Engineer: The target is Activator of Hsp90 ATPase homologue 1/2-like C-terminal domain-containing protein, from Actinomycetes.

Target sequence: MSDARDTIEWGTSRTEGDTHTLHWVLRLRHPVAEVWAAVATPEGLPGWLAAADVLEPRLGGAVTLRWLNHEDPAAAAHSGRVTAWDPDVVAEYTIDLHGRCRFHLEPAGTGRSTLRFTNELVGDDSFRRDCLAGWHNHFEFLVDALDGRPKDWSTWSQDRWSELRRQYD

Starting binder: DDDEDAARLFAQFLRIYARFLEAAEEEGDEEAAEYARDLAEEILEAFEDGDYEEAYRLVRKFYQAYLRFRGEYVFQ

Folding the sequences together gives this model.
Amino acid sequence: MSDARDTIEWGTSRTEGDTHTLHWVLRLRHPVAEVWAAVATPEGLPGWLAAADVLEPRLGGAVTLRWLNHEDPAAAAHSGRVTAWDPDVVAEYTIDLHGRCRFHLEPAGTGRSTLRFTNELVGDDSFRRDCLAGWHNHFEFLVDALDGRPKDWSTWSQDRWSELRRQYD
Amino acid sequence: DDDEDAARLFAQFLRIYARFLEAAEEEGDEEAAEYARDLAEEILEAFEDGDYEEAYRLVRKFYQAYLRFRGEYVFQ
Repeated sequence: MSDARDTIEWGTSRTEGDTHTLHWVLRLRHPVAEVWAAVATPEGLPGWLAAADVLEPRLGGAVTLRWLNHEDPAAAAHSGRVTAWDPDVVAEYTIDLHGRCRFHLEPAGTGRSTLRFTNELVGDDSFRRDCLAGWHNHFEFLVDALDGRPKDWSTWSQDRWSELRRQYD
Repeated sequence: DDDEDAARLFAQFLRIYARFLEAAEEEGDEEAAEYARDLAEEILEAFEDGDYEEAYRLVRKFYQAYLRFRGEYVFQ
């Protein structure tokens, strides 16, 4: 198994009505500037999450993320606004159909960072479980990308996501 | 800008709607096509009324329904 799985703690979720708040704490062996580049730039995001077809790096800026593992290009791109932006500290994207996605970075000693991630989304329980599995799997890609191995999306398969989804019950 | 955000959401809805109808036609699934058209009518009414909170809620529901019809999972 990859080192990524050994470093990803299980995410948690909390539900109030149709609103779900998902949360991870990632303990990363990379300085804040490297993690920031991975989560908050058009150059970094495609290595683990999405093409940033639009990313205006400021509060209120436009953002369009296009998932690189989705077969239907018309349904893969999702747009919204940057709803928090503090370089090296907070990037938050609130996108139409996946909700509020917040990346909060803290230094954690020499060459290390803590990333606190929150996704607030609206949907049913099946959607909540899909997203728990999806974010966990993408965070495994993030660890690989930070280690110099950005995701080759032509090799993506559903298998790991399905395994994770069964465990997030 | 609320008007710009609403126009963007509407354009996204229309793209998904076209795909949903196309997929239902390809499978000969009239029940799915009827469901898609009925929900699309509610969405159009929400946009016409300027009720963008309701429009957002319904478009999310529509997207989830489309993916499930296709046998796809939301956010992988």

Every structure and binding effect here is a computed prediction, not a measurement.

The first trial gives the binder valine in place of Ile16, asparagine in place of Tyr63 and leucine in place of Phe75. What happens?

Analyst: On the target, Ile16 grazes Leu97, Tyr63 hydrogen-bonds to Ala75 and His78, and Phe75 fills a pocket including Leu49, Trp67 and Trp135. The combination is expected to hurt, so the start remains the working design. No reliable placement emerges, though shrinking two aromatic contacts may be costly.

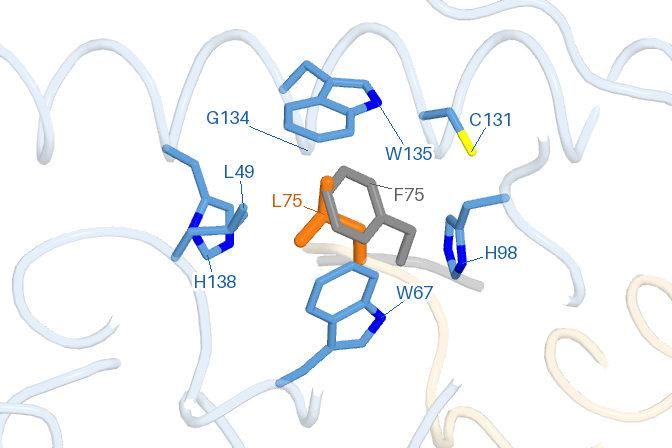
Leucine in place of Phe75 is shown near target Leu49, Trp67 and Trp135, with the old side chain gray, the new orange and target residues blue. The close-ups each come from a single predicted structure, whose polar contacts are dashed; a bond that most other predictions lack is treated as absent in the text.

Engineer: What about histidine in place of Arg8, in the binder's first helix?

Analyst: Arg8 touches target Ser79 and forms a salt bridge with Asp96. The variant is expected to be a weaker binder. Its position is uncertain, but shorter, mostly neutral histidine probably cannot sustain that bridge.

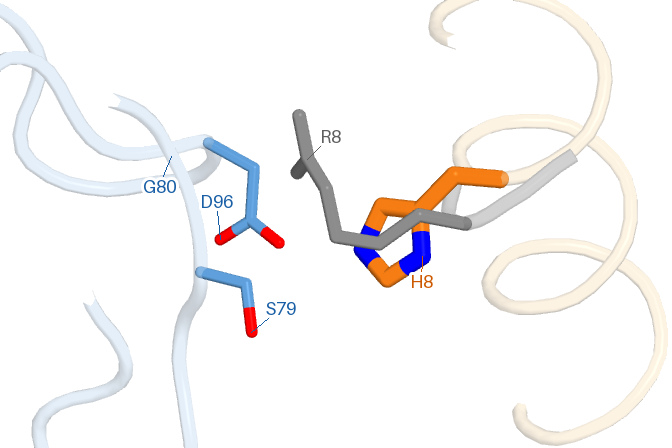
Histidine in place of Arg8 appears beside target Ser79 and Asp96.

Engineer: And arginine in place of Gln12, tryptophan in place of Ile16 and leucine in place of Arg68?

Analyst: Gln12 hydrogen-bonds to the target's Ala77 backbone, Ile16 brushes its Leu97, and Arg68 pairs with its Asp124 and Ser126. These replacements are expected to hurt. Without a dependable model of the complex, crowding and lost polar contacts are only guesses.

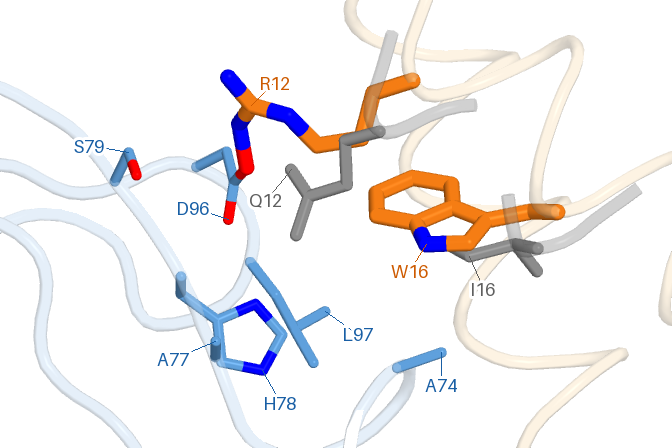
Arginine in place of Gln12 and tryptophan in place of Ile16 appear near target Ala77 and Leu97.

Engineer: How does glycine in place of Val74, in the binder's tail, fare?

Analyst: Val74 rests against target Phe127, and its backbone hydrogen-bonds to Asp130. This is expected to be a much stronger binder and becomes the working design. Gly74 makes little contact itself, but binder Tyr63 gains a hydrogen bond to target His98. Glycine's flexibility may let its neighbours settle better.

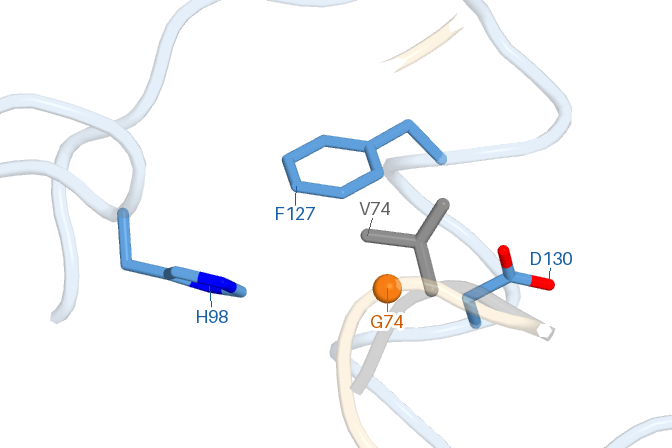
Glycine in place of Val74 is shown with target His98, Phe127 and Asp130.

Engineer: What of proline in place of Glu4, phenylalanine in place of Tyr73 and histidine in place of Phe75?

Analyst: Glu4 bridges to target Arg81, Tyr73 touches target Asp130 and Trp161, and Phe75 occupies the pocket. The set is expected to hurt. Pro4 loses the bridge, Phe73 keeps similar partners, and His75 reaches only target Trp67 and His70. A polar ring may suit the greasy pocket poorly, though its effect isn't isolated.

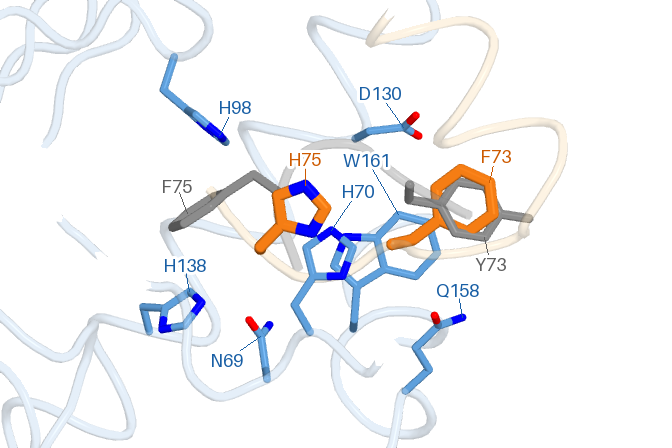
Histidine in place of Phe75 and phenylalanine in place of Tyr73 appear near target His70 and Trp161.

Engineer: And tyrosine in place of Gln64, in the binder's third helix?

Analyst: Gln64 hydrogen-bonds to the target backbone at Val122 and Asp124 and touches Phe127. A much weaker binder is expected. Tyr64 retains only Phe127, and binder Tyr56 loses target Asp96. The ring may fit badly in these surroundings, giving up hydrogen bonds for little return.

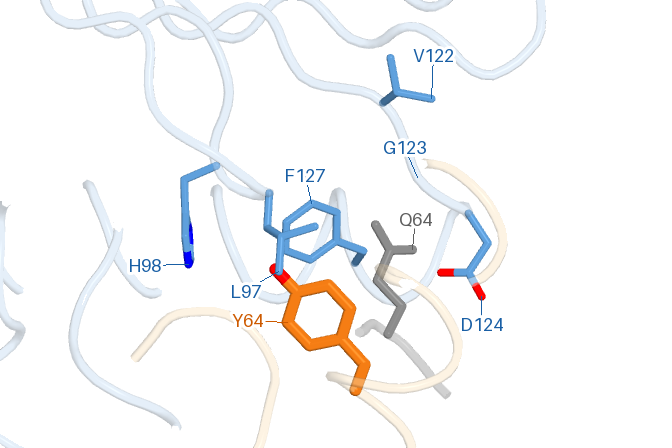
Tyrosine in place of Gln64 is drawn with target Val122, Asp124 and Phe127.

Engineer: What does tyrosine in place of Arg8 do?

Analyst: Arg8 now touches target Ser79 and Gly80 while bridging to Asp96. The replacement is expected to hurt badly. The binder cannot be placed with confidence; as with histidine, losing the positive charge is a plausible cause.

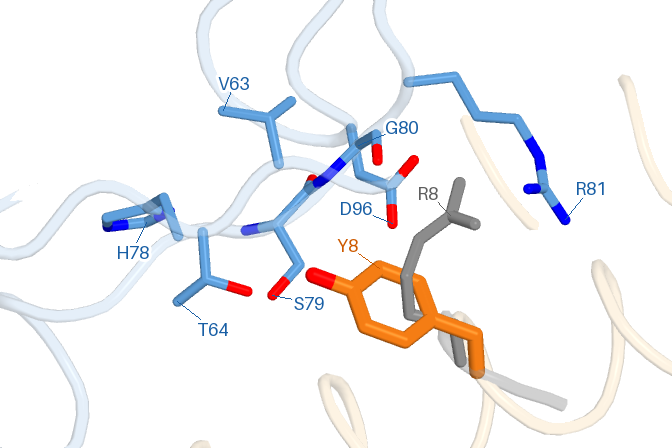
Tyrosine in place of Arg8 is laid onto the earlier design's pose, near target Ser79, Arg81 and Asp96.

Engineer: How about valine in place of Arg60, tyrosine in place of Gln64 and valine in place of Gln76?

Analyst: On the target, Arg60 touches Leu97 and Val122, Gln64 holds the backbone at Val122 and Asp124, and Gln76 meets His138, Trp156 and Trp161. Together they are expected to help, and all enter the working design.

Val60 lies against target Leu97 and Phe127, Tyr64 hydrogen-bonds to target Asp130, and Val76 enters the hydrophobic pocket that held Phe75. Since Tyr64 alone was harmful, its value apparently depends on its companions, perhaps because the smaller Val60 leaves it room.

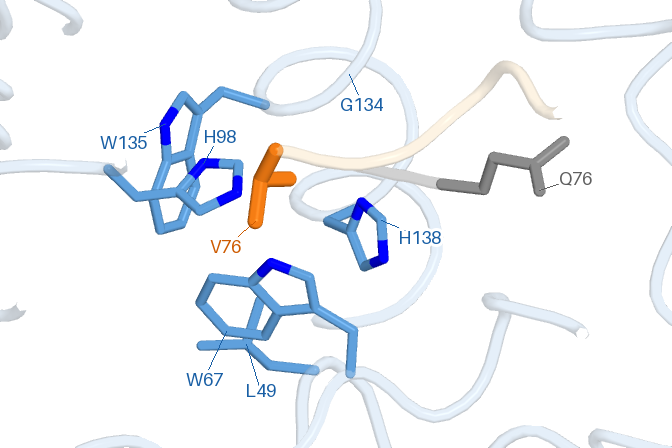
Valine in place of Gln76 appears among target Leu49, Trp67 and Trp135, with the old binder laid onto the new pose.

Engineer: And tyrosine in place of Arg57?

Analyst: Arg57 forms a salt bridge with target Asp18 and touches Val122. Binding is expected to stay about the same, so the working design keeps arginine. Tyr57 contacts target Asp18, Val122 and Gly123, which may offset the lost bridge.

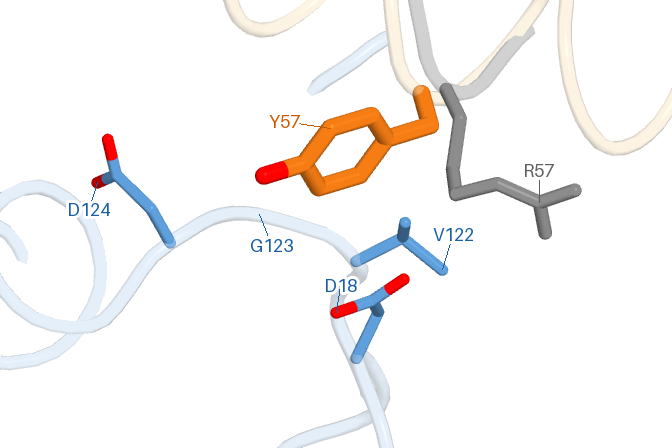
Tyrosine in place of Arg57 is shown beside target Asp18, Val122 and Gly123.

Engineer: What follows from tyrosine in place of Leu9 and histidine in place of Tyr73?

Analyst: Leu9 touches target Asp96, while Tyr73 lies against target Gln158 and Trp161. This is expected to be a far weaker binder. Tyr9 keeps its partner, but His73 shifts to target Asn69, His70 and Trp156. Leaving Trp161 may matter, though either replacement could be responsible.

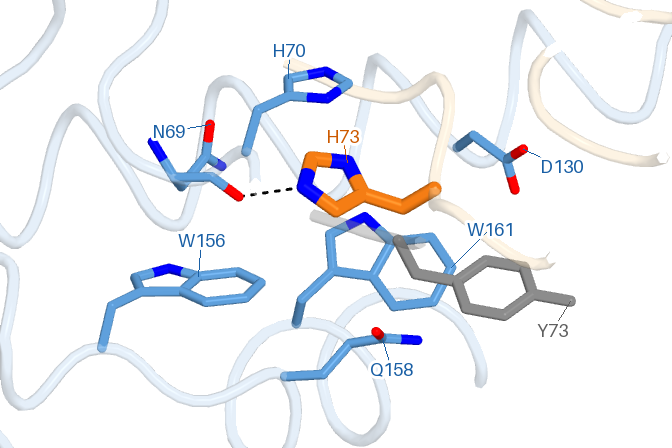
Histidine in place of Tyr73 is drawn with target Asn69, His70, Trp156 and Trp161.

Engineer: What about lysine in place of Arg70 and isoleucine in place of Glu72?

Analyst: Binder Arg70 bridges to target Asp72, and binder Glu72 hydrogen-bonds to target His70, close to target Glu71. The pair is expected to help and joins the working design. Lys70 keeps the bridge, while Ile72 rests against target His70 and Asp72. Removing a negative charge beside this acidic loop may ease repulsion, but neither replacement is tried alone.

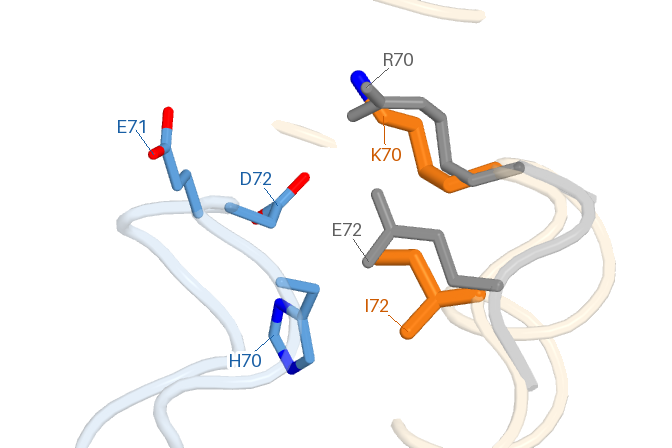
Isoleucine in place of Glu72 and lysine in place of Arg70 appear by target His70, Glu71 and Asp72.

Engineer: And glutamine in place of Arg57, phenylalanine in place of Tyr63 and asparagine in place of Tyr66?

Analyst: Arg57 pairs with target Asp18, Tyr63 hydrogen-bonds to target His78 and His98, and Tyr66 to target Asp72. This trial is expected to hurt greatly. No trustworthy arrangement is predicted, so blaming the missing tyrosine hydroxyls remains an inference.

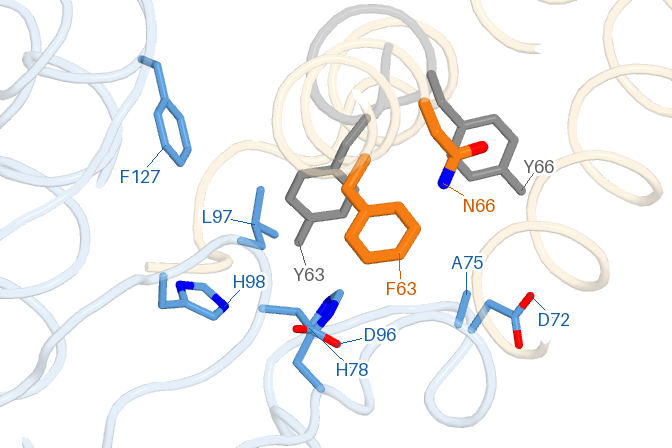
Phenylalanine in place of Tyr63 and asparagine in place of Tyr66 appear near target Asp72, His78 and His98.

Engineer: How do leucine in place of Arg8, arginine in place of Leu9 and glutamate in place of Arg19 fare?

Analyst: Arg8 engages the target's Ser79 and Asp96, Leu9 its Asp96, and Arg19 its Ala74. A far weaker binder is expected. Glu19 still reaches Ala74, but Leu8 and Arg9 find no lasting partners, and binder Gln12 loses its hydrogen bonds. An arginine one position along apparently cannot substitute here.

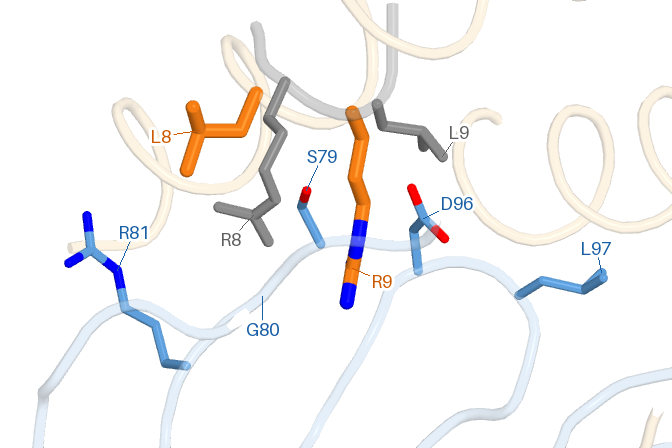
Leucine in place of Arg8 and arginine in place of Leu9 are shown with target Ser79 and Asp96.

Engineer: What of arginine in place of Tyr64 and asparagine in place of Phe75?

Analyst: Tyr64 hydrogen-bonds to target Ser126 and Asp130, and Phe75 now lies against target His98, Phe127, Asp130 and Cys131. The pair is expected to hurt. Arg64 bridges to target Asp130 and Asn75 hydrogen-bonds to target Asn69, but these probably don't repay the lost aromatic packing.

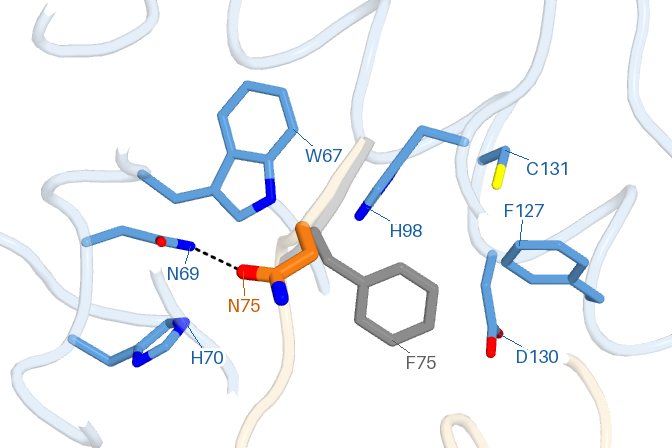
Asparagine in place of Phe75 appears with target Asn69, His98 and Phe127.

Engineer: And threonine in place of Arg8 with asparagine in place of Tyr64?

Analyst: Arg8 holds target Ser79 and Asp96, while Tyr64 spans target Asp124, Ser126, Phe127 and Asp130. This is expected to hurt severely. Thr8 only skims Asp96 and Asn64 keeps just Phe127, suggesting that both are too short.

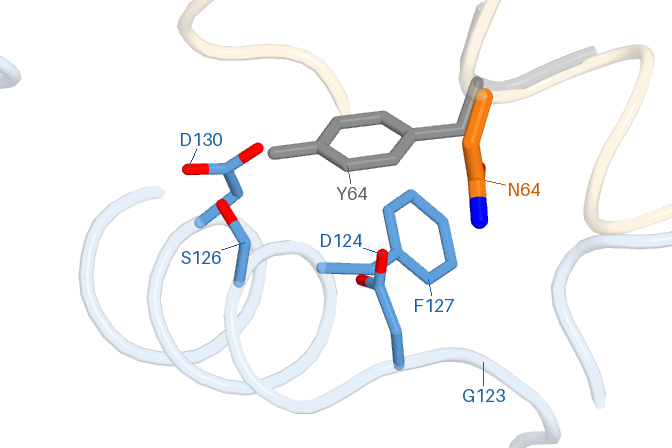
Asparagine in place of Tyr64 is drawn beside target Ser126, Phe127 and Asp130.

Engineer: Which design comes out best?

Analyst: The one carrying Val60, Tyr64, Lys70, Ile72, Gly74 and Val76, expected to be a much stronger binder than the start.

Final binder: DDDEDAARLFAQFLRIYARFLEAAEEEGDEEAAEYARDLAEEILEAFEDGDYEEAYRLVVKFYYAYLRFKGIYGFV

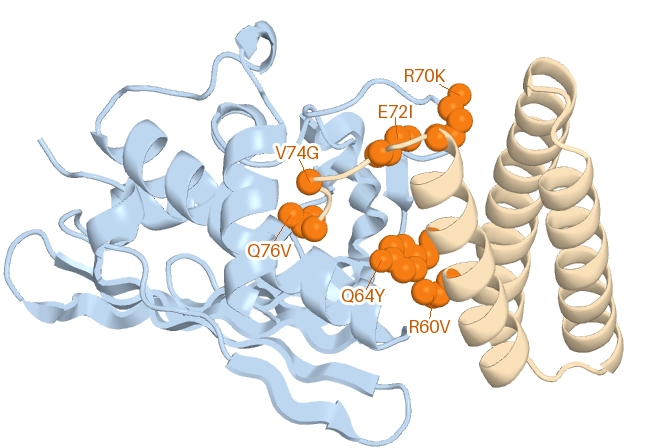
The final complex shows the target pale blue, the binder pale orange and side chains changed from the start as orange spheres.

Engineer: What does this target want from a binder?

Analyst: The predictions favor Arg8 reaching target Asp96, and tyrosines at binder positions 63, 64 and 66 that combine packing with hydrogen bonds. Tyr64 is favored only in company with Val60 and Val76. Beside the target's acidic loop, they favor a positive residue at binder position 70 and an uncharged one at 72. In the tail, they favor Tyr73 against target Trp161, flexible Gly74, and hydrophobic Phe75 and Val76 in and around the pocket.

They argue against replacing Arg8, and against smaller or more polar residues at the aromatic positions, although that second warning rests on combined replacements.